Q: The target is glutaredoxin from a Spirochaetales bacterium: MFEQVEFTAVPGTKTEHDIAILALSTCGFCKRGMEFLQAQHFAYRFIYLDLIPPELKQKVKEEFKAKFQSSLSYPALVLDRQKMTIGFIKRQWEELLGISTEEIPEVLPSDGTEVD

The starting nanobody is: EVQLVESGGGQVETGGSLRLSCQASGSTSSIHNMAWFRQRPGKEREFVATIQVANDFITYGSSVKGRFTISRDNAKSTVYLQMNSLKPEDTAVYYCYALGGDRHSWGQGTQVTVSS

A model of the two together, with the target as the first chain:
Amino acid sequence: MFEQVEFTAVPGTKTEHDIAILALSTCGFCKRGMEFLQAQHFAYRFIYLDLIPPELKQKVKEEFKAKFQSSLSYPALVLDRQKMTIGFIKRQWEELLGISTEEIPEVLPSDGTEVD
Amino acid sequence: EVQLVESGGGQVETGGSLRLSCQASGSTSSIHNMAWFRQRPGKEREFVATIQVANDFITYGSSVKGRFTISRDNAKSTVYLQMNSLKPEDTAVYYCYALGGDRHSWGQGTQVTVSS
């Protein structure tokens, strides 16, 4: 998938997933998404589709639509060539990447119904 | 362009339930994500829930997970937020959001007030 374009690799200690970012060089949400990945220490690869020949950009858009039944928009995160998200919503990326941020409510003492 | 109209807000007692609706119109076939955000008094707008249209991938904010449910009706371009076990801290203006065609669209908001 996306074999005809060259991605830029960004190293990280978390390497268990193939994380591909389809981006535009002028896109603020794209930059925020990649900053999030870097802060979480994920290895990932990205491409700025506005900086490659238009015919290659068009091929990437067609492959994305064929695989995911969705038009491409930015940023797009493609996980393990199987799952994708569009847009940077931090909680959405956390869920997709398996980062737990759940806050477990503290159970307050009740009127003496607790064991112990 | 996409226009979003929220409905279903109101006042409810602690422990009660409300269901919000958001109707999208216009260029709805371009929508990739629909979401709910809220703005509590004196706070910045915060993430509540999102659903990705292509695959129904759902993500919740930590403070509402387990109490709120996002869903959508594909035929009507409508997203819903079922809010159960409401608390006073859920008092906010709830905004519908859509990402489509690289555009970020917001509704006008609907007030939810949870009384003690």

A: All structures and outcomes here come from computation, not from experiment.

Q: Numbering sequentially along each chain, is F to N at binder position 57, in CDR2, a gain or a loss for binding?

A: A predicted loss. A small amide replaces an aromatic ring, but neither design has a reliable placement on the target, so contacts cannot explain it.

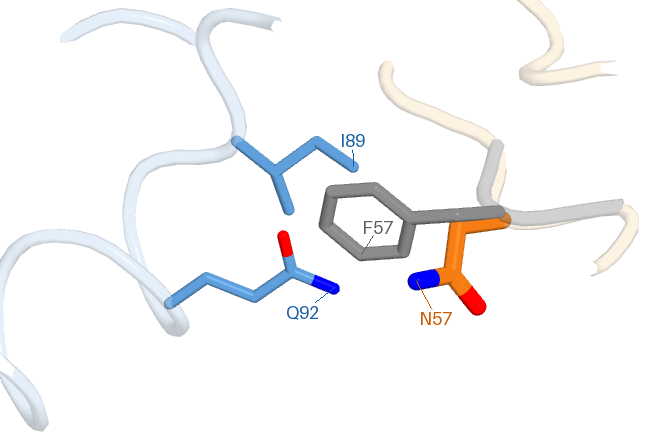
F to N at position 57, with the old side chain gray, the new one orange, and target I89 and Q92 blue. Only one of the repeated predictions is pictured each time, with dashes for its possible hydrogen bonds; a bond that most other predictions lack is treated as absent in the text.

Q: Is Q to A at position 52 in CDR2, with D to L at 102 in CDR3, neutral?

A: No, it is predicted to be detrimental. Both substitutions remove polar groups, but the binding mode stays uncertain and neither can be singled out.

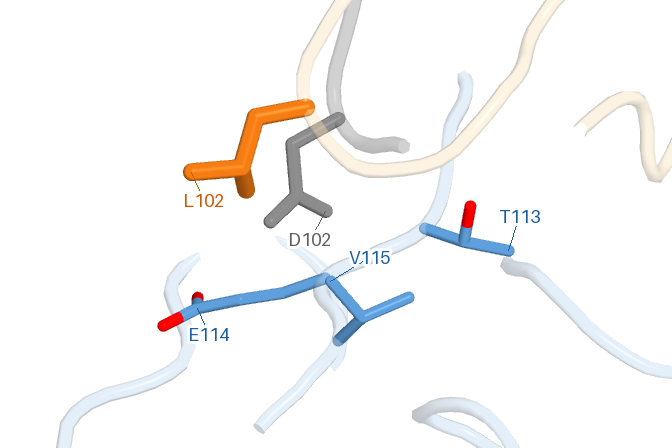
D to L at position 102, with target T113, E114 and V115.

Q: How does H to Q at position 32, with N to E at 33, fare against the running best?

A: It is predicted to fare worse. CDR1 loses a ring and gains a negative charge, with no dependable contacts to interpret.

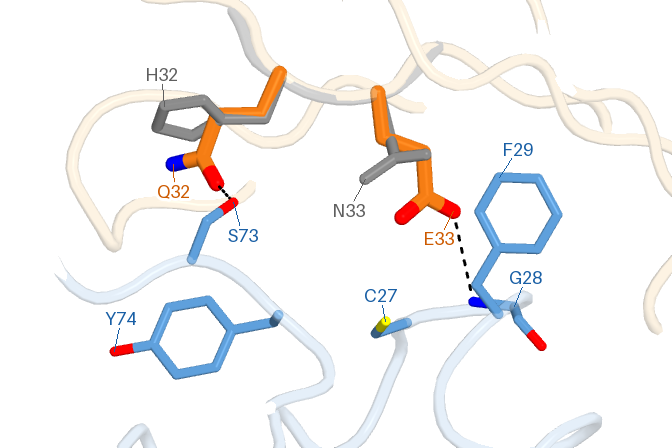
H to Q at position 32 and N to E at 33, with target F29, S73 and Y74.

Q: Does M to T at position 34 in CDR1, with G to D at 101 in CDR3, make a stronger or weaker binder?

A: Neither; predicted binding is about equivalent. This variant does settle into position, with T34 making no lasting contact and D101 grazing target S71 and S73. The starting design remains the running best.

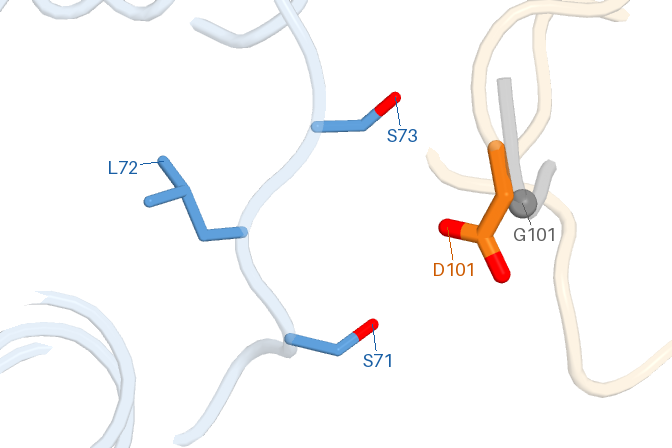
G to D at position 101, with target S71, L72 and S73.

Q: Is T to L at position 59, in CDR2, harmful or helpful?

A: Harmful, the prediction suggests. Leucine adds bulk and removes a hydroxyl, though neither design docks clearly enough to show which matters.

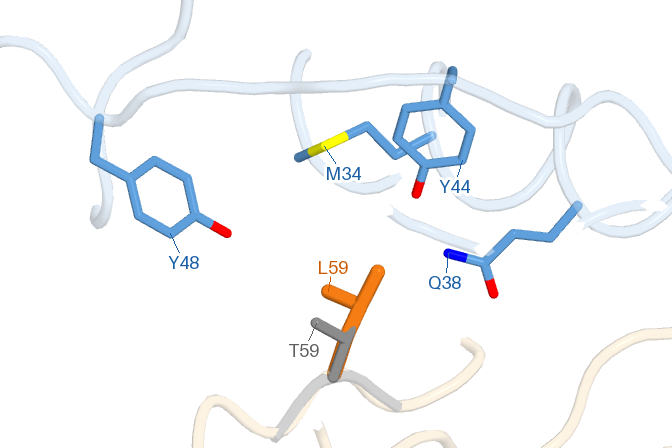
T to L at position 59, with target M34, Q38, Y44 and Y48.

Q: Is N to L at position 33 a gain or a loss?

A: A predicted wash, so it is not kept. Leucine rests against target I89, a sensible hydrophobic pairing that brings no clear advantage here.

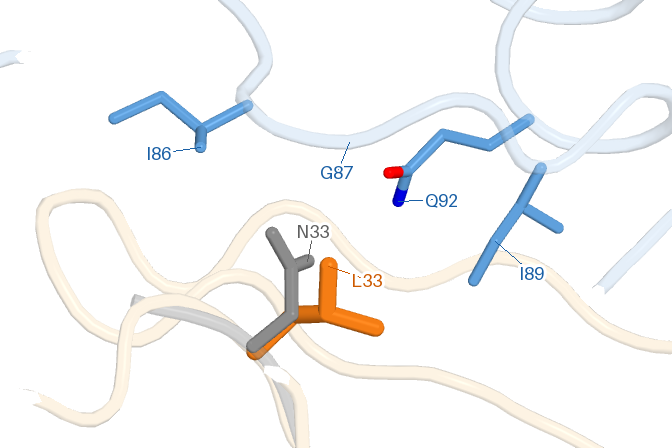
N to L at position 33, with target I86, I89 and Q92.

Q: Is N to D at position 33 neutral?

A: No, it is computed to be detrimental. The shape hardly changes, which suggests the charge is unwelcome, but no trustworthy contacts confirm that.

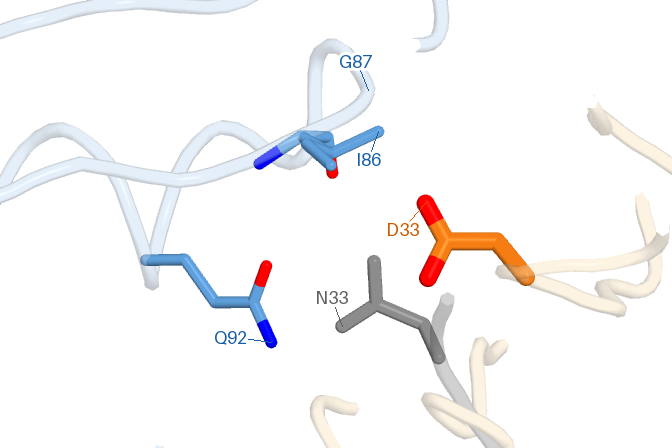
N to D at position 33, with target I86, G87 and Q92.

Q: How does F to Q at position 57, with T to S at 59, fare?

A: Worse, by prediction. CDR2 gives up an aromatic ring and a methyl group. Lost packing surface may matter, but the interface remains undefined.

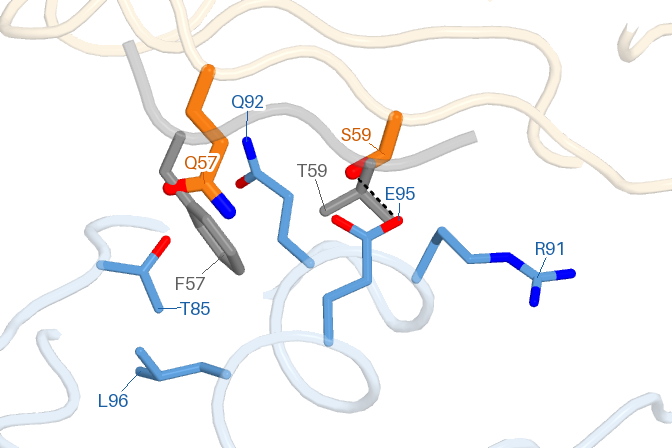
F to Q at position 57 and T to S at 59, with target T85, Q92 and E95.

Q: Does H to N at position 32 give a stronger or weaker binder?

A: A weaker one is expected. Asparagine is polar but has less reach than histidine; without a settled pose, the cause stays open.

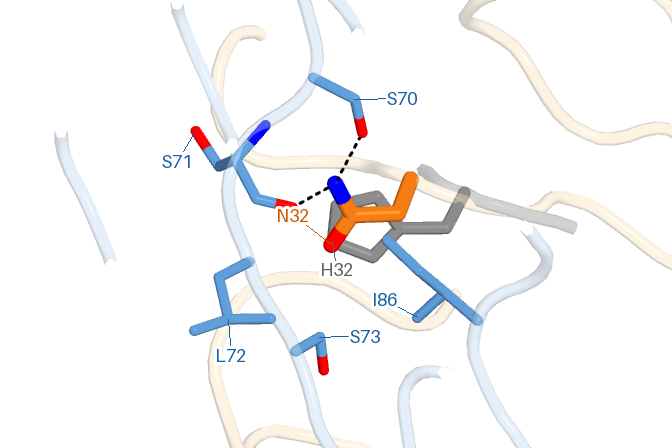
H to N at position 32, with target S71, S73 and I86.

Q: Is L to H at position 99, with D to N at 102, harmful or helpful?

A: Very helpful in the prediction, and this CDR3 pair becomes the running best. Where placement was uncertain, H99 now lies against target I86. N102 makes a backbone hydrogen bond to target S73, pairs backbone to backbone with E114, and touches V115 and D116. Removing a negative charge beside that acidic tail plausibly helps, although neither substitution is tested alone.

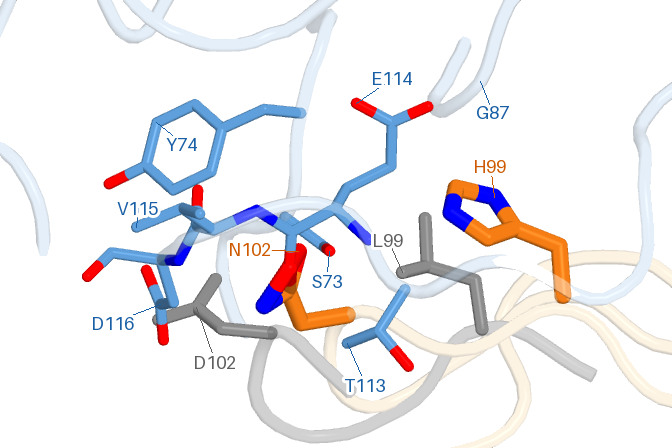
L to H at position 99 and D to N at 102, with target S73, E114, V115 and D116.

Q: Is N to M at position 33, with Y to T at 97 in CDR3, a gain or a loss?

A: A predicted gain, and both carry forward. Position 33 trades hydrogen bonds with target Q92 and the I86 backbone for packing against I89, while position 97 loses its contact with target P109. Elsewhere, binder H32 swaps packing for a hydrogen bond to target S71, and binder F37 reaches I89. Binder Q52 exchanges a bond to the target's M84 backbone for contact with T85.

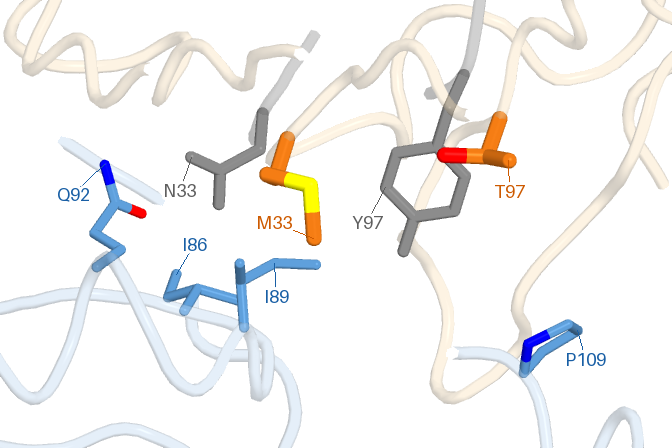
N to M at position 33 and Y to T at 97, with target I86, I89, Q92 and P109.

Q: Is F to Y at position 57, with N to G at 102, neutral?

A: No, it is predicted to be strongly detrimental, and the pose becomes uncertain. In the running best, F57 nestles against target T85, Q92, E95 and L96, while N102 engages target S73 and E114. The added hydroxyl may fit poorly, or glycine may loosen CDR3.

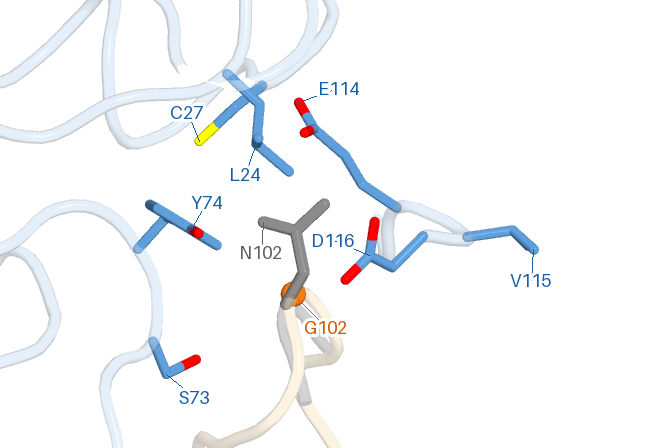
N to G at position 102, with target S73, E114, V115 and D116.

Q: How does T to I at position 59 fare?

A: Far worse in the prediction, with no reliable docking left. T59 sits against the target helix at R91, Q92 and E95, hydrogen bonding to the last two. Isoleucine keeps the branching but lacks the hydroxyl, so those bonds probably matter.

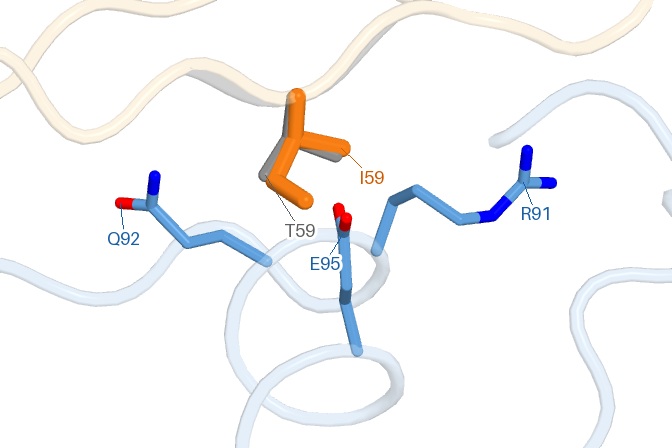
T to I at position 59, with target R91, Q92 and E95.

Q: Does H to T at both positions 32 and 99 give a stronger or weaker binder?

A: A much weaker one is predicted, without a defined pose. H32 hydrogen bonds to target S71 and touches S73 and I86. H99 contacts target F29, I86 and G87 and bonds to the Y74 backbone. Threonine may be too short at either site or both.

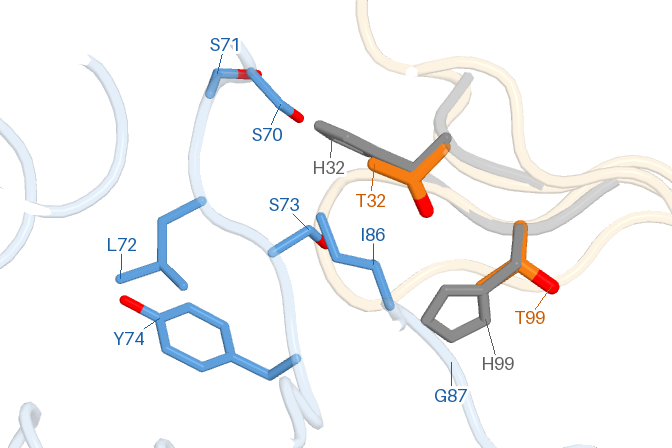
H to T at positions 32 and 99, with target S71, S73, Y74 and I86.

Q: Is T to Y at position 97 harmful or helpful?

A: Very helpful, as modelled, giving a new running best. T97 has no stable contact and the restored tyrosine only brushes target P109, too little to explain the gain. The effect may be indirect: binder R103 gains a salt bridge with target E114, and H99 bonds to target S73 while releasing Y74 and G87. Binder N102 loses its bond to S73.

This variant also isolates methionine at 33 as an improvement over asparagine when H99 and N102 are present.

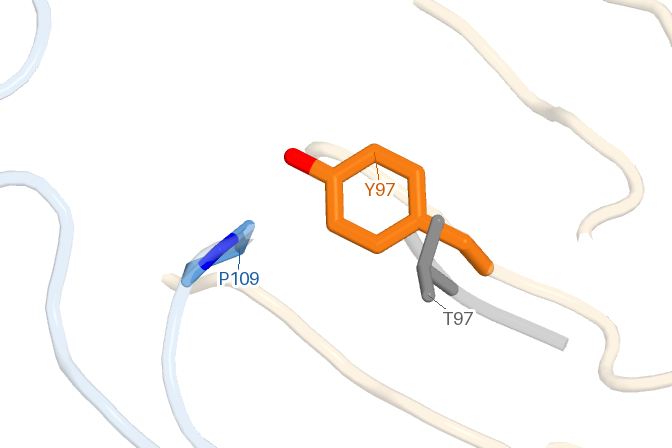
T to Y at position 97, with target P109.

Q: Is T to I at position 59, with G to K at 101, a gain or a loss?

A: A large predicted loss, leaving placement unresolved. Isoleucine again removes the hydroxyl facing target Q92 and E95, which may be explanation enough. G101 has a backbone hydrogen bond to target S73, but lysine's own effect cannot be separated.

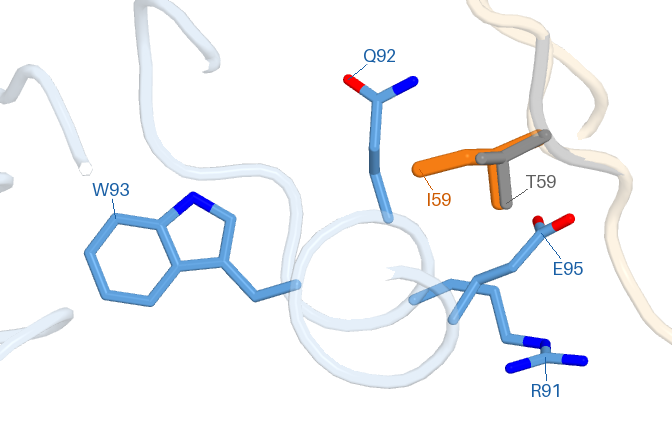
T to I at position 59, with target R91, Q92, W93 and E95.

Q: Is M to Y at position 33, with N to D at 102, neutral?

A: No, it is computed to be severely detrimental, with no convincing pose. Tyrosine may be too bulky where M33 meets target I89. Aspartate may be repelled where N102 skims target E114, V115 and D116.

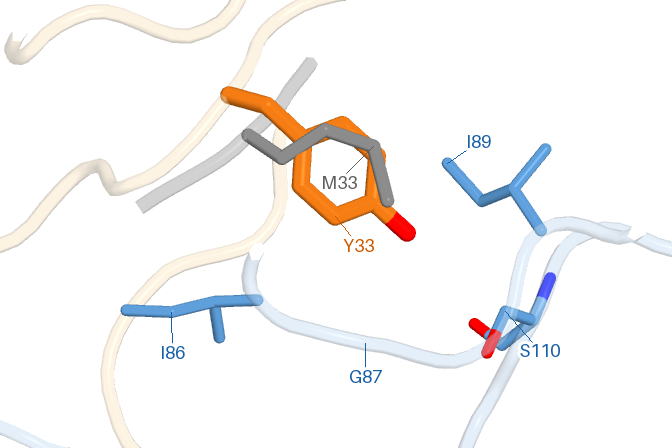
M to Y at position 33, with target I86, G87, I89 and S110.

Q: Which design comes out best overall?

A: The one carrying N to M at position 33, L to H at 99 and D to N at 102. It has a confidently modelled interface and is predicted to bind far better than the start: EVQLVESGGGQVETGGSLRLSCQASGSTSSIHMMAWFRQRPGKEREFVATIQVANDFITYGSSVKGRFTISRDNAKSTVYLQMNSLKPEDTAVYYCYAHGGNRHSWGQGTQVTVSS

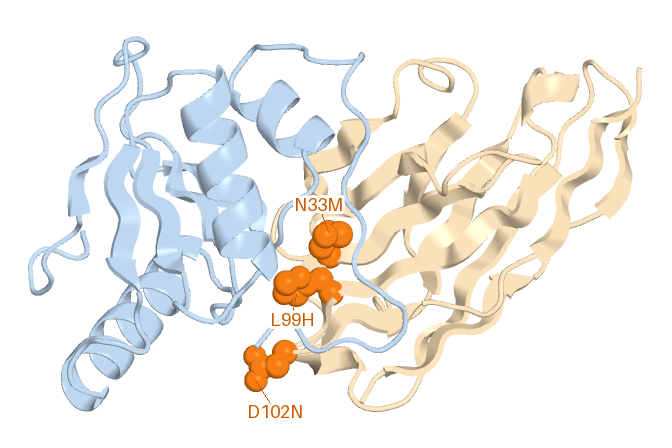
The final complex, with the target pale blue, the binder pale orange and the changed side chains as orange spheres.

Q: What does this target want from a binder?

A: In CDR2, the predictions favor phenylalanine at 57 and threonine at 59, offering a ring and a hydroxyl to the target helix around Q92 and E95. In CDR1, they favor histidine at 32 by target S71 and flexible, hydrophobic methionine at 33 on target I89, which framework F37 and F47 also touch.

In CDR3, they favor tyrosine at 97 despite its slight contact, and histidine at 99 by target S73 and I86, together with uncharged asparagine at 102. Binder R103 complements the acidic tail.

They argue against aspartate at 33, purely hydrophobic side chains at 59, and smaller replacements at 32, 57 or 97. Negative charge at 102 also looks best avoided, though that rests on paired substitutions.